Engineer: The target is a DUF4160 domain-containing protein from Hyphomicrobiales, or possibly one domain of it: MPTVLRWGPYRAFFYSNESGEPAHVHVRAGNSEAKFWLHDLSIAVNAGFSAHEIDAILRHLRSHRELLEGKWHEHFGN

The starting nanobody is: EVQLVESGGGVVQPGGSLRLSCAASGFTFSDYAMYWYRQAAGIERELIASILKDGRGSYVDSVKGRFTISRDNSENTMYLQMNSLRAEDTGLYYCARKPSPDRFSDDDDYYWGQGTLVTVSS

Computed backbone of the complex, before any changes:
Amino acid sequence: MPTVLRWGPYRAFFYSNESGEPAHVHVRAGNSEAKFWLHDLSIAVNAGFSAHEIDAILRHLRSHRELLEGKWHEHFGN
Amino acid sequence: EVQLVESGGGVVQPGGSLRLSCAASGFTFSDYAMYWYRQAAGIERELIASILKDGRGSYVDSVKGRFTISRDNSENTMYLQMNSLRAEDTGLYYCARKPSPDRFSDDDDYYWGQGTLVTVSS
Repeated sequence: MPTVLRWGPYRAFFYSNESGEPAHVHVRAGNSEAKFWLHDLSIAVNAGFSAHEIDAILRHLRSHRELLEGKWHEHFGN
Repeated sequence: EVQLVESGGGVVQPGGSLRLSCAASGFTFSDYAMYWYRQAAGIERELIASILKDGRGSYVDSVKGRFTISRDNSENTMYLQMNSLRAEDTGLYYCARKPSPDRFSDDDDYYWGQGTLVTVSS
């Protein structure tokens, strides 16, 4: 799983086999993981993060959204 | 051997400008997207800008409008023009390249330069 961003306890990454889905990113810290759609930053899955943690994660993803979309398009072309 | 060498860092007053360079060798530069990261003391490296093979740049919000990433494929060099510098821009600036041009890779596996120090102080 290639890490594309790191901050605090969090790592953001893409799964390599998701070429048929809209652009999205996974965030993990410890045993918790969540999936977010990049185009509107809506949450697809949350396994273990609190609402406060989700808000903090989304703030960071929002500030890096252009970079994340660029890395997605570099690899998947969409 | 892949090598990335950053240069252009220095001490500058707030509001000032610097232009960083990343000289690349040992690979076909035009085949790769390139990245700038920065690292403030005591914290992890932060991706701040990227440039695709075709020259399209992307930025983190905190530098957007102030920094411009560019590349010159004939000179195997990437640049970062930094304008309107602020104290929070202080840190080591690294250029980086993925291990492969067409796969996701963990950034621990990237090729990294040595970094160039930028200090913004009054």

With each chain numbered sequentially, where do they meet?

Analyst: Every structure and binding effect here is computed, not measured. The nanobody covers the target's N-terminal strand, including R6, and a largely helical stretch from S63 to F76. Its CDR3 brings acidic residues to target R6, while all three CDRs and the framework meet the helical stretch.

Engineer: Binder A33, in CDR1, rests against target E74. What does A33D do?

Analyst: Predicted binding is weaker, so the start remains the reference, the design to beat. No reliable pose emerges, but aspartate probably sits poorly so near another acid.

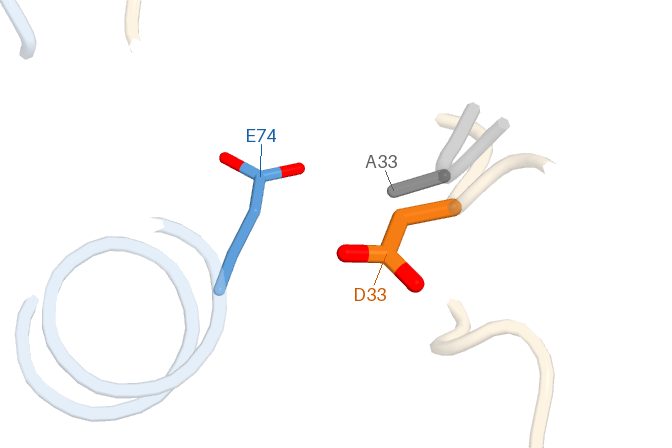
A33D beside target E74, with the old side chain gray, the new one orange and the target blue. Throughout, dashed lines are the polar contacts of just the one model drawn; the text goes by what most predictions agree on, which may be fewer bonds.

Engineer: And A33P, at that same contact?

Analyst: The modelled interface improves, making this the reference. Proline still touches target E74, and binder Y35 now packs there too. The compact ring may steady CDR1.

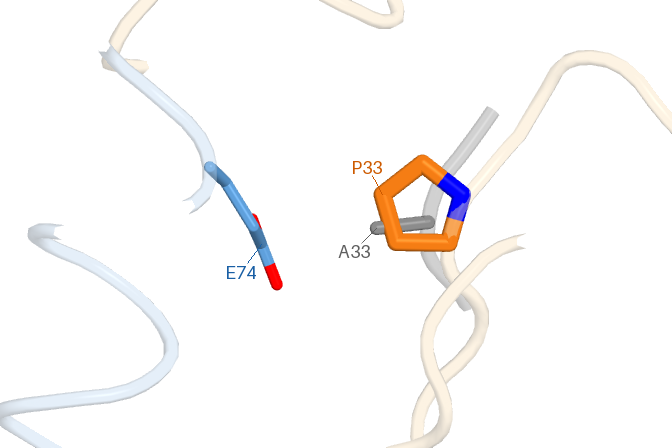
A33P beside target E74.

Engineer: In CDR3, D107 forms a salt bridge with target R6. What about D107E?

Analyst: The prediction hardly moves, and D107 stays. Glutamate bridges to target K71 instead and makes a backbone hydrogen bond with T3, apparently an even trade.

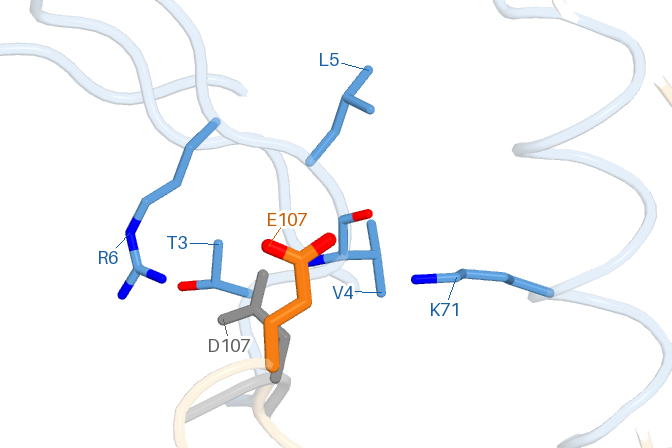
D107E with target T3, R6 and K71.

Engineer: What if P33H replaces the proline against target E74?

Analyst: It is far less likely to bind, by the model, which finds no dependable pose. Histidine may be too bulky here.

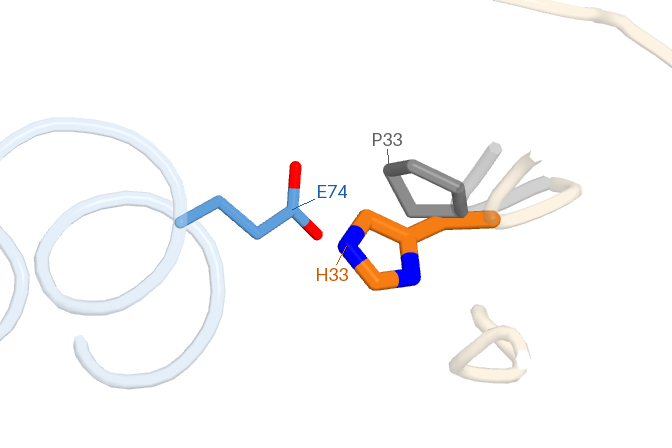
P33H near target E74.

Engineer: Y59, in CDR2, hydrogen-bonds to target E66 through its backbone. How does Y59F fare?

Analyst: Predicted binding is about the same, so tyrosine stays. The backbone bond persists, and binder Y37 gains a hydrogen bond to target K71. The hydroxyl at 59 seems dispensable.

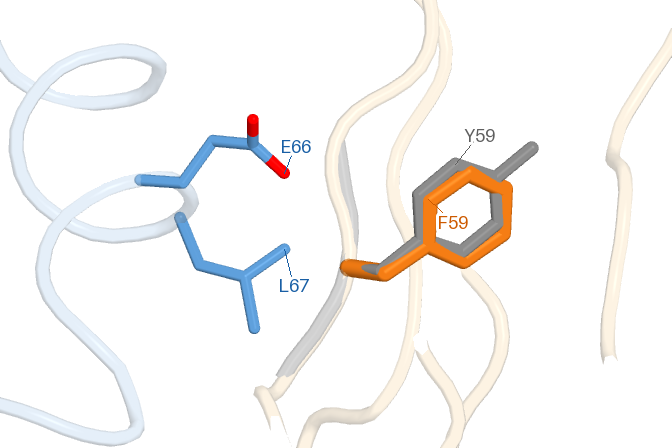
Y59F with target E66 and L67.

Engineer: This round pairs S50V with D106N. S50, in CDR2, grazes target L67; D106, in CDR3, hydrogen-bonds to target T3 and bridges to R6.

Analyst: The pair comes out far behind in the prediction, without a trustworthy pose. Losing the charge near target R6 could matter, but neither mutation is tested alone.

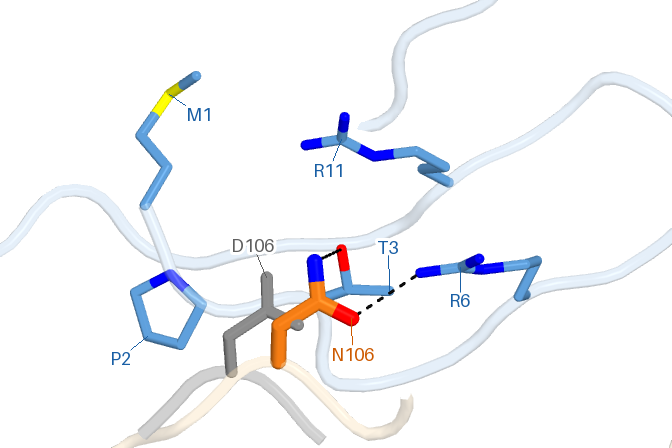
D106N with target T3, R6 and R11.

Engineer: S58, in CDR2, lies against target E66 and L67. What follows from S58Y?

Analyst: Predicted binding is stronger, and Y58 joins the reference. Tyrosine keeps those contacts and reaches target G70 and H73. Covering more helix probably outweighs losses elsewhere, including binder E46's hydrogen bond to target H64.

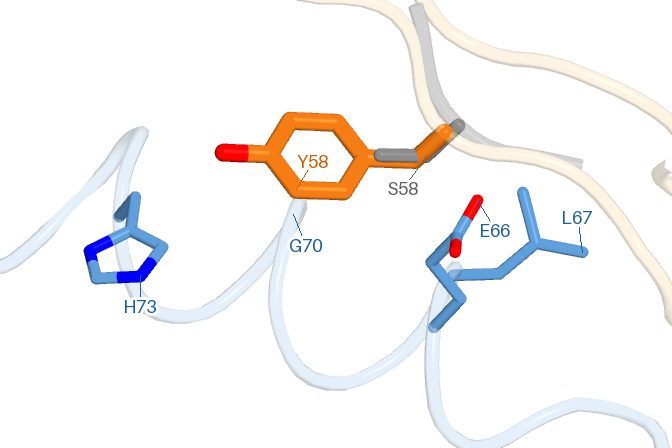
S58Y with target E66, L67, G70 and H73.

Engineer: Suppose Y58F alters that ring while K98Y replaces a CDR3 lysine salt-bridged to target E74?

Analyst: The modelled interface deteriorates sharply. F58 loses target H73, while Y98 touches target E74 and hydrogen-bonds to H75. The missing salt bridge is a plausible cause, though the two effects cannot be separated.

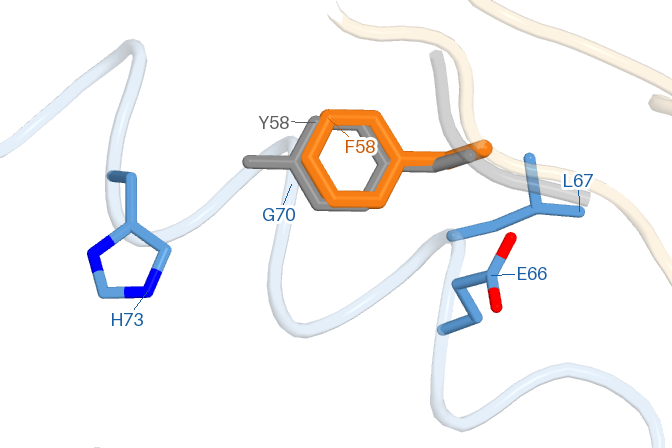
Y58F with target E66, L67, G70 and H73.

Engineer: How about Y59V, where the binder's backbone bonds to target E66?

Analyst: It is expected to reduce affinity greatly, and the pose is uncertain. Since phenylalanine is tolerated, an aromatic ring may be what holds this backbone in place.

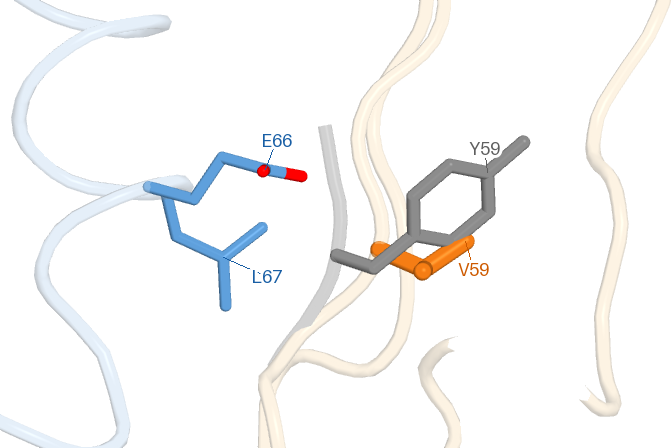
Y59V laid onto the earlier design's pose, near target E66 and L67.

Engineer: Y58L comes with D108E. Binder Y58 spans the target helix from E66 to H73, and D108, in CDR3, pairs with target R6.

Analyst: They come out about level in the prediction, and neither is kept. Leucine touches only target E66, while glutamate retains the R6 bridge and adds packing. That and new framework contacts may offset the lost helix coverage.

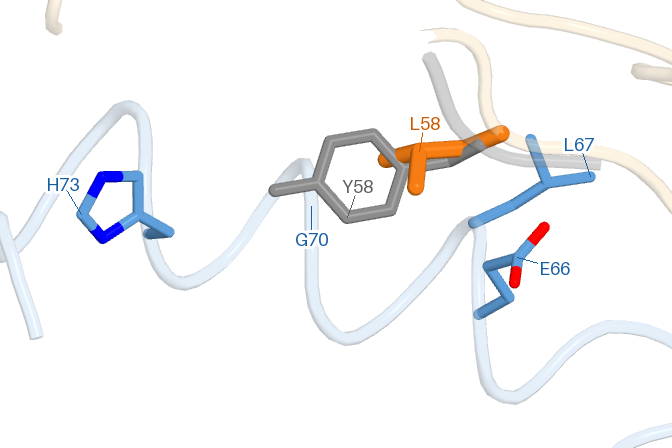
Y58L with target E66, L67, G70 and H73.

Engineer: F104, in CDR3, nestles among target P2, V4, F14, H75 and F76. What does F104Y give?

Analyst: Weaker predicted binding. Tyrosine hydrogen-bonds to target V4's backbone but loses F76, and binder D102 loses its bond to target H75. Accommodating the hydroxyl may shift the loop.

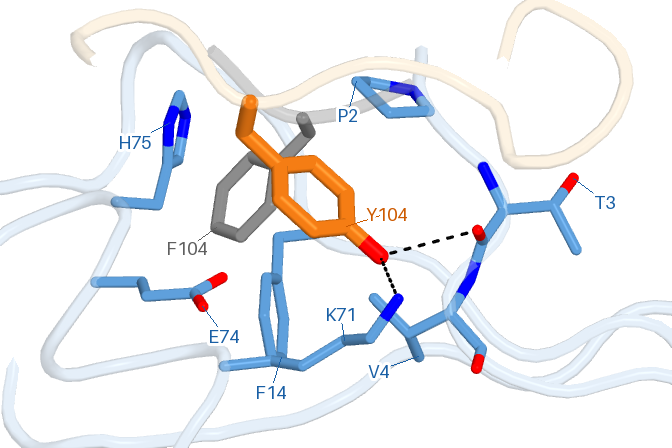
F104Y with target P2, V4, F14 and H75.

Engineer: Now F104D replaces that same phenylalanine, alongside D102G, at a CDR3 residue whose backbone bonds to target H75.

Analyst: Together they are expected to enhance affinity, and both enter the reference. G102 has no consistent contact. D104 gives up the hydrophobic packing for a salt bridge with target K71, despite lying near the like-charged E74. Glycine might let the loop bend to suit that bridge, but the credit belongs to the pair.

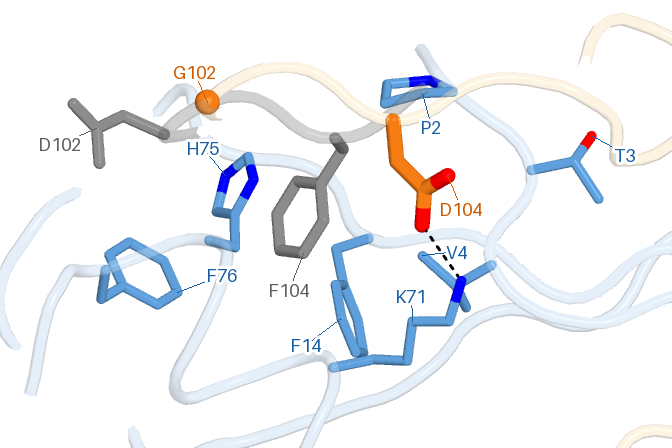
F104D and D102G with target P2, V4, K71 and H75.

Engineer: R56, in CDR2, hydrogen-bonds to the backbone of target N78. And R56Y?

Analyst: Predicted binding is much weaker, with no settled pose. Arginine's flexible reach and positive charge may suit the target's C-terminal end in a way tyrosine cannot.

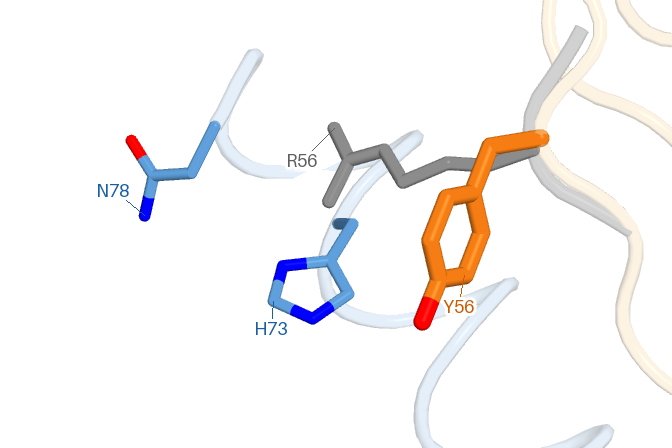
R56Y laid onto the earlier design's pose, near target H73 and N78.

Engineer: D104E lengthens the acid paired with target K71. What happens?

Analyst: It falls far behind in the prediction. Glutamate keeps the bridge, remains near target E74 and adds packing on P2, V4, K71 and H75. However, binder R56, Y58 and D106 lose their respective contacts with target N78, H73 and R6, suggesting that the extra length displaces the nanobody.

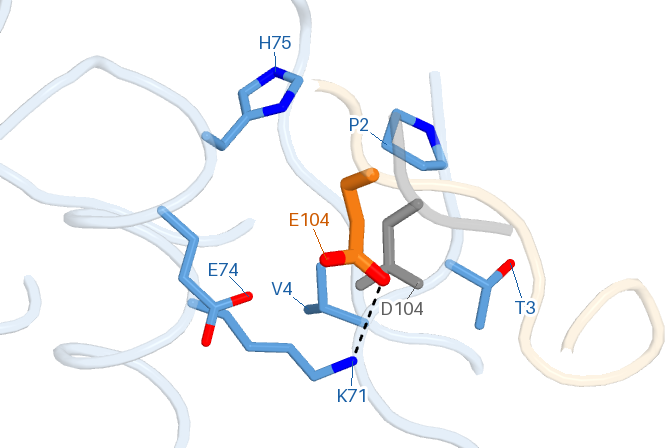
D104E with target P2, V4, K71, E74 and H75.

Engineer: Binder D106 bridges to target R6 in the reference. What of D106Y?

Analyst: By the model, it is less likely to bind. Tyrosine lies against target T3 and R11, which apparently cannot replace the charge pairing. The contacts with target N78 and H73 also disappear.

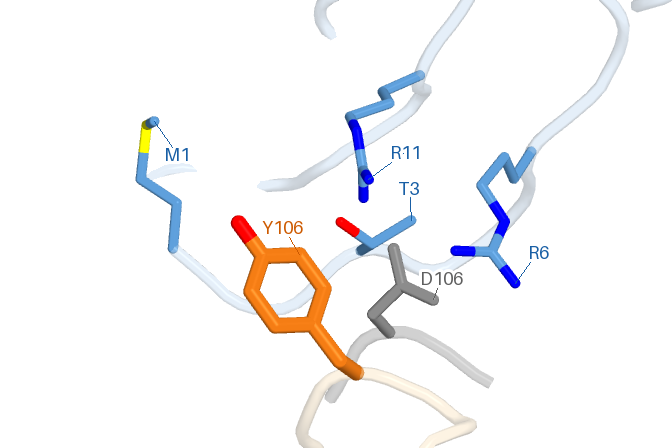
D106Y with target T3, R6 and R11.

Engineer: Take R103I with D104F. Binder R103 has no stable partner, and D104 pairs with target K71.

Analyst: Expected affinity drops steeply. Isoleucine only brushes target H75, while phenylalanine regains its hydrophobic contacts at the cost of the bridge. This fits a preference for aspartate in this loop, although R103I could also be responsible.

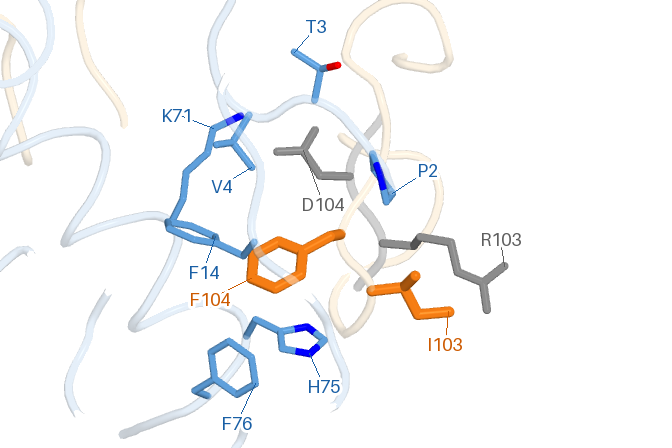
D104F and R103I with target F14, K71, H75 and F76.

Engineer: S105, in CDR3, only skims target P2 and T3. How does S105G compare?

Analyst: The modelled interface deteriorates. The same light contacts remain, and binder R56 loses its bond to target N78. Local contacts do not explain the result; the loop may become too flexible.

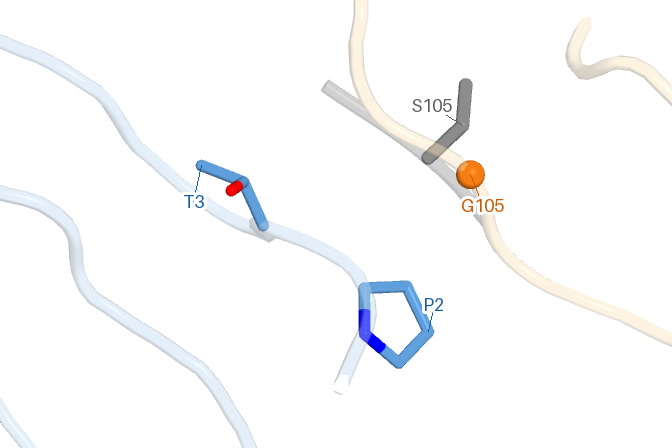
S105G beside target P2 and T3.

Engineer: And P33V, replacing the CDR1 proline that touches target E74?

Analyst: Predicted binding is far weaker. Valine still meets target E74, and binder K98 gains packing there, but binder Y35 and L52 lose theirs. A branched side chain probably disturbs this close-fitting cluster.

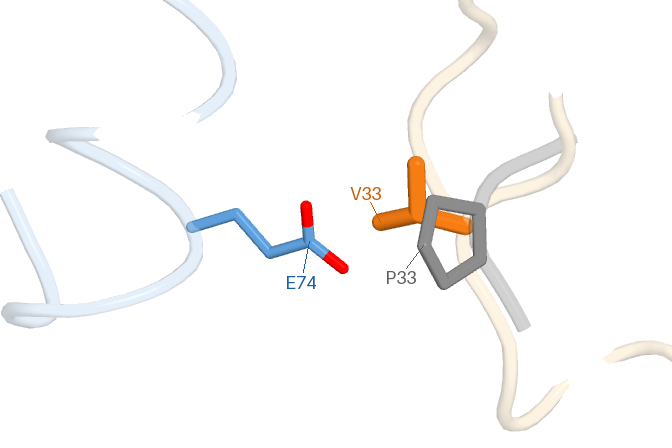
P33V beside target E74.

Engineer: Which design is best overall?

Analyst: The one carrying A33P, S58Y, D102G and F104D, which is far ahead of the start in the prediction and has a confidently modelled interface: EVQLVESGGGVVQPGGSLRLSCAASGFTFSDYPMYWYRQAAGIERELIASILKDGRGYYVDSVKGRFTISRDNSENTMYLQMNSLRAEDTGLYYCARKPSPGRDSDDDDYYWGQGTLVTVSS

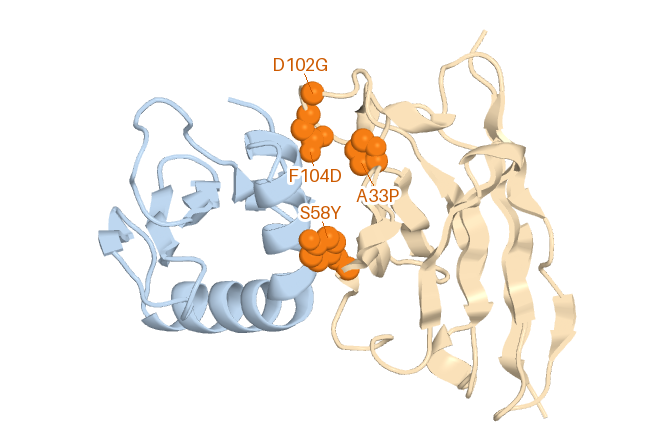
The final complex, with the target pale blue, the binder pale orange and side chains differing from the start as orange spheres.

Engineer: So what does this target want from a binder?

Analyst: The predictions favor well-placed charges. Binder D106, D107 and D108 gather around target R6, and a short acid at 104, accompanied by G102, meets target K71. Binder K98 and K64 pair with target E74 and E66, respectively.

They also favor a compact proline at binder position 33, beside Y35 and L52, with arginine at 56 reaching target N78, tyrosine at 58 along the helix, and an aromatic ring at 59. Framework L47, V60 and D61 add packing, though no round varies them.

They disfavor acidic, bulky or branched replacements at 33, tyrosine at 56 or 106, valine at 59, a longer acid at 104 and glycine at 105. Avoid judging a mutation by its own new contacts, since a side chain can touch more of the target while the modelled interface as a whole deteriorates.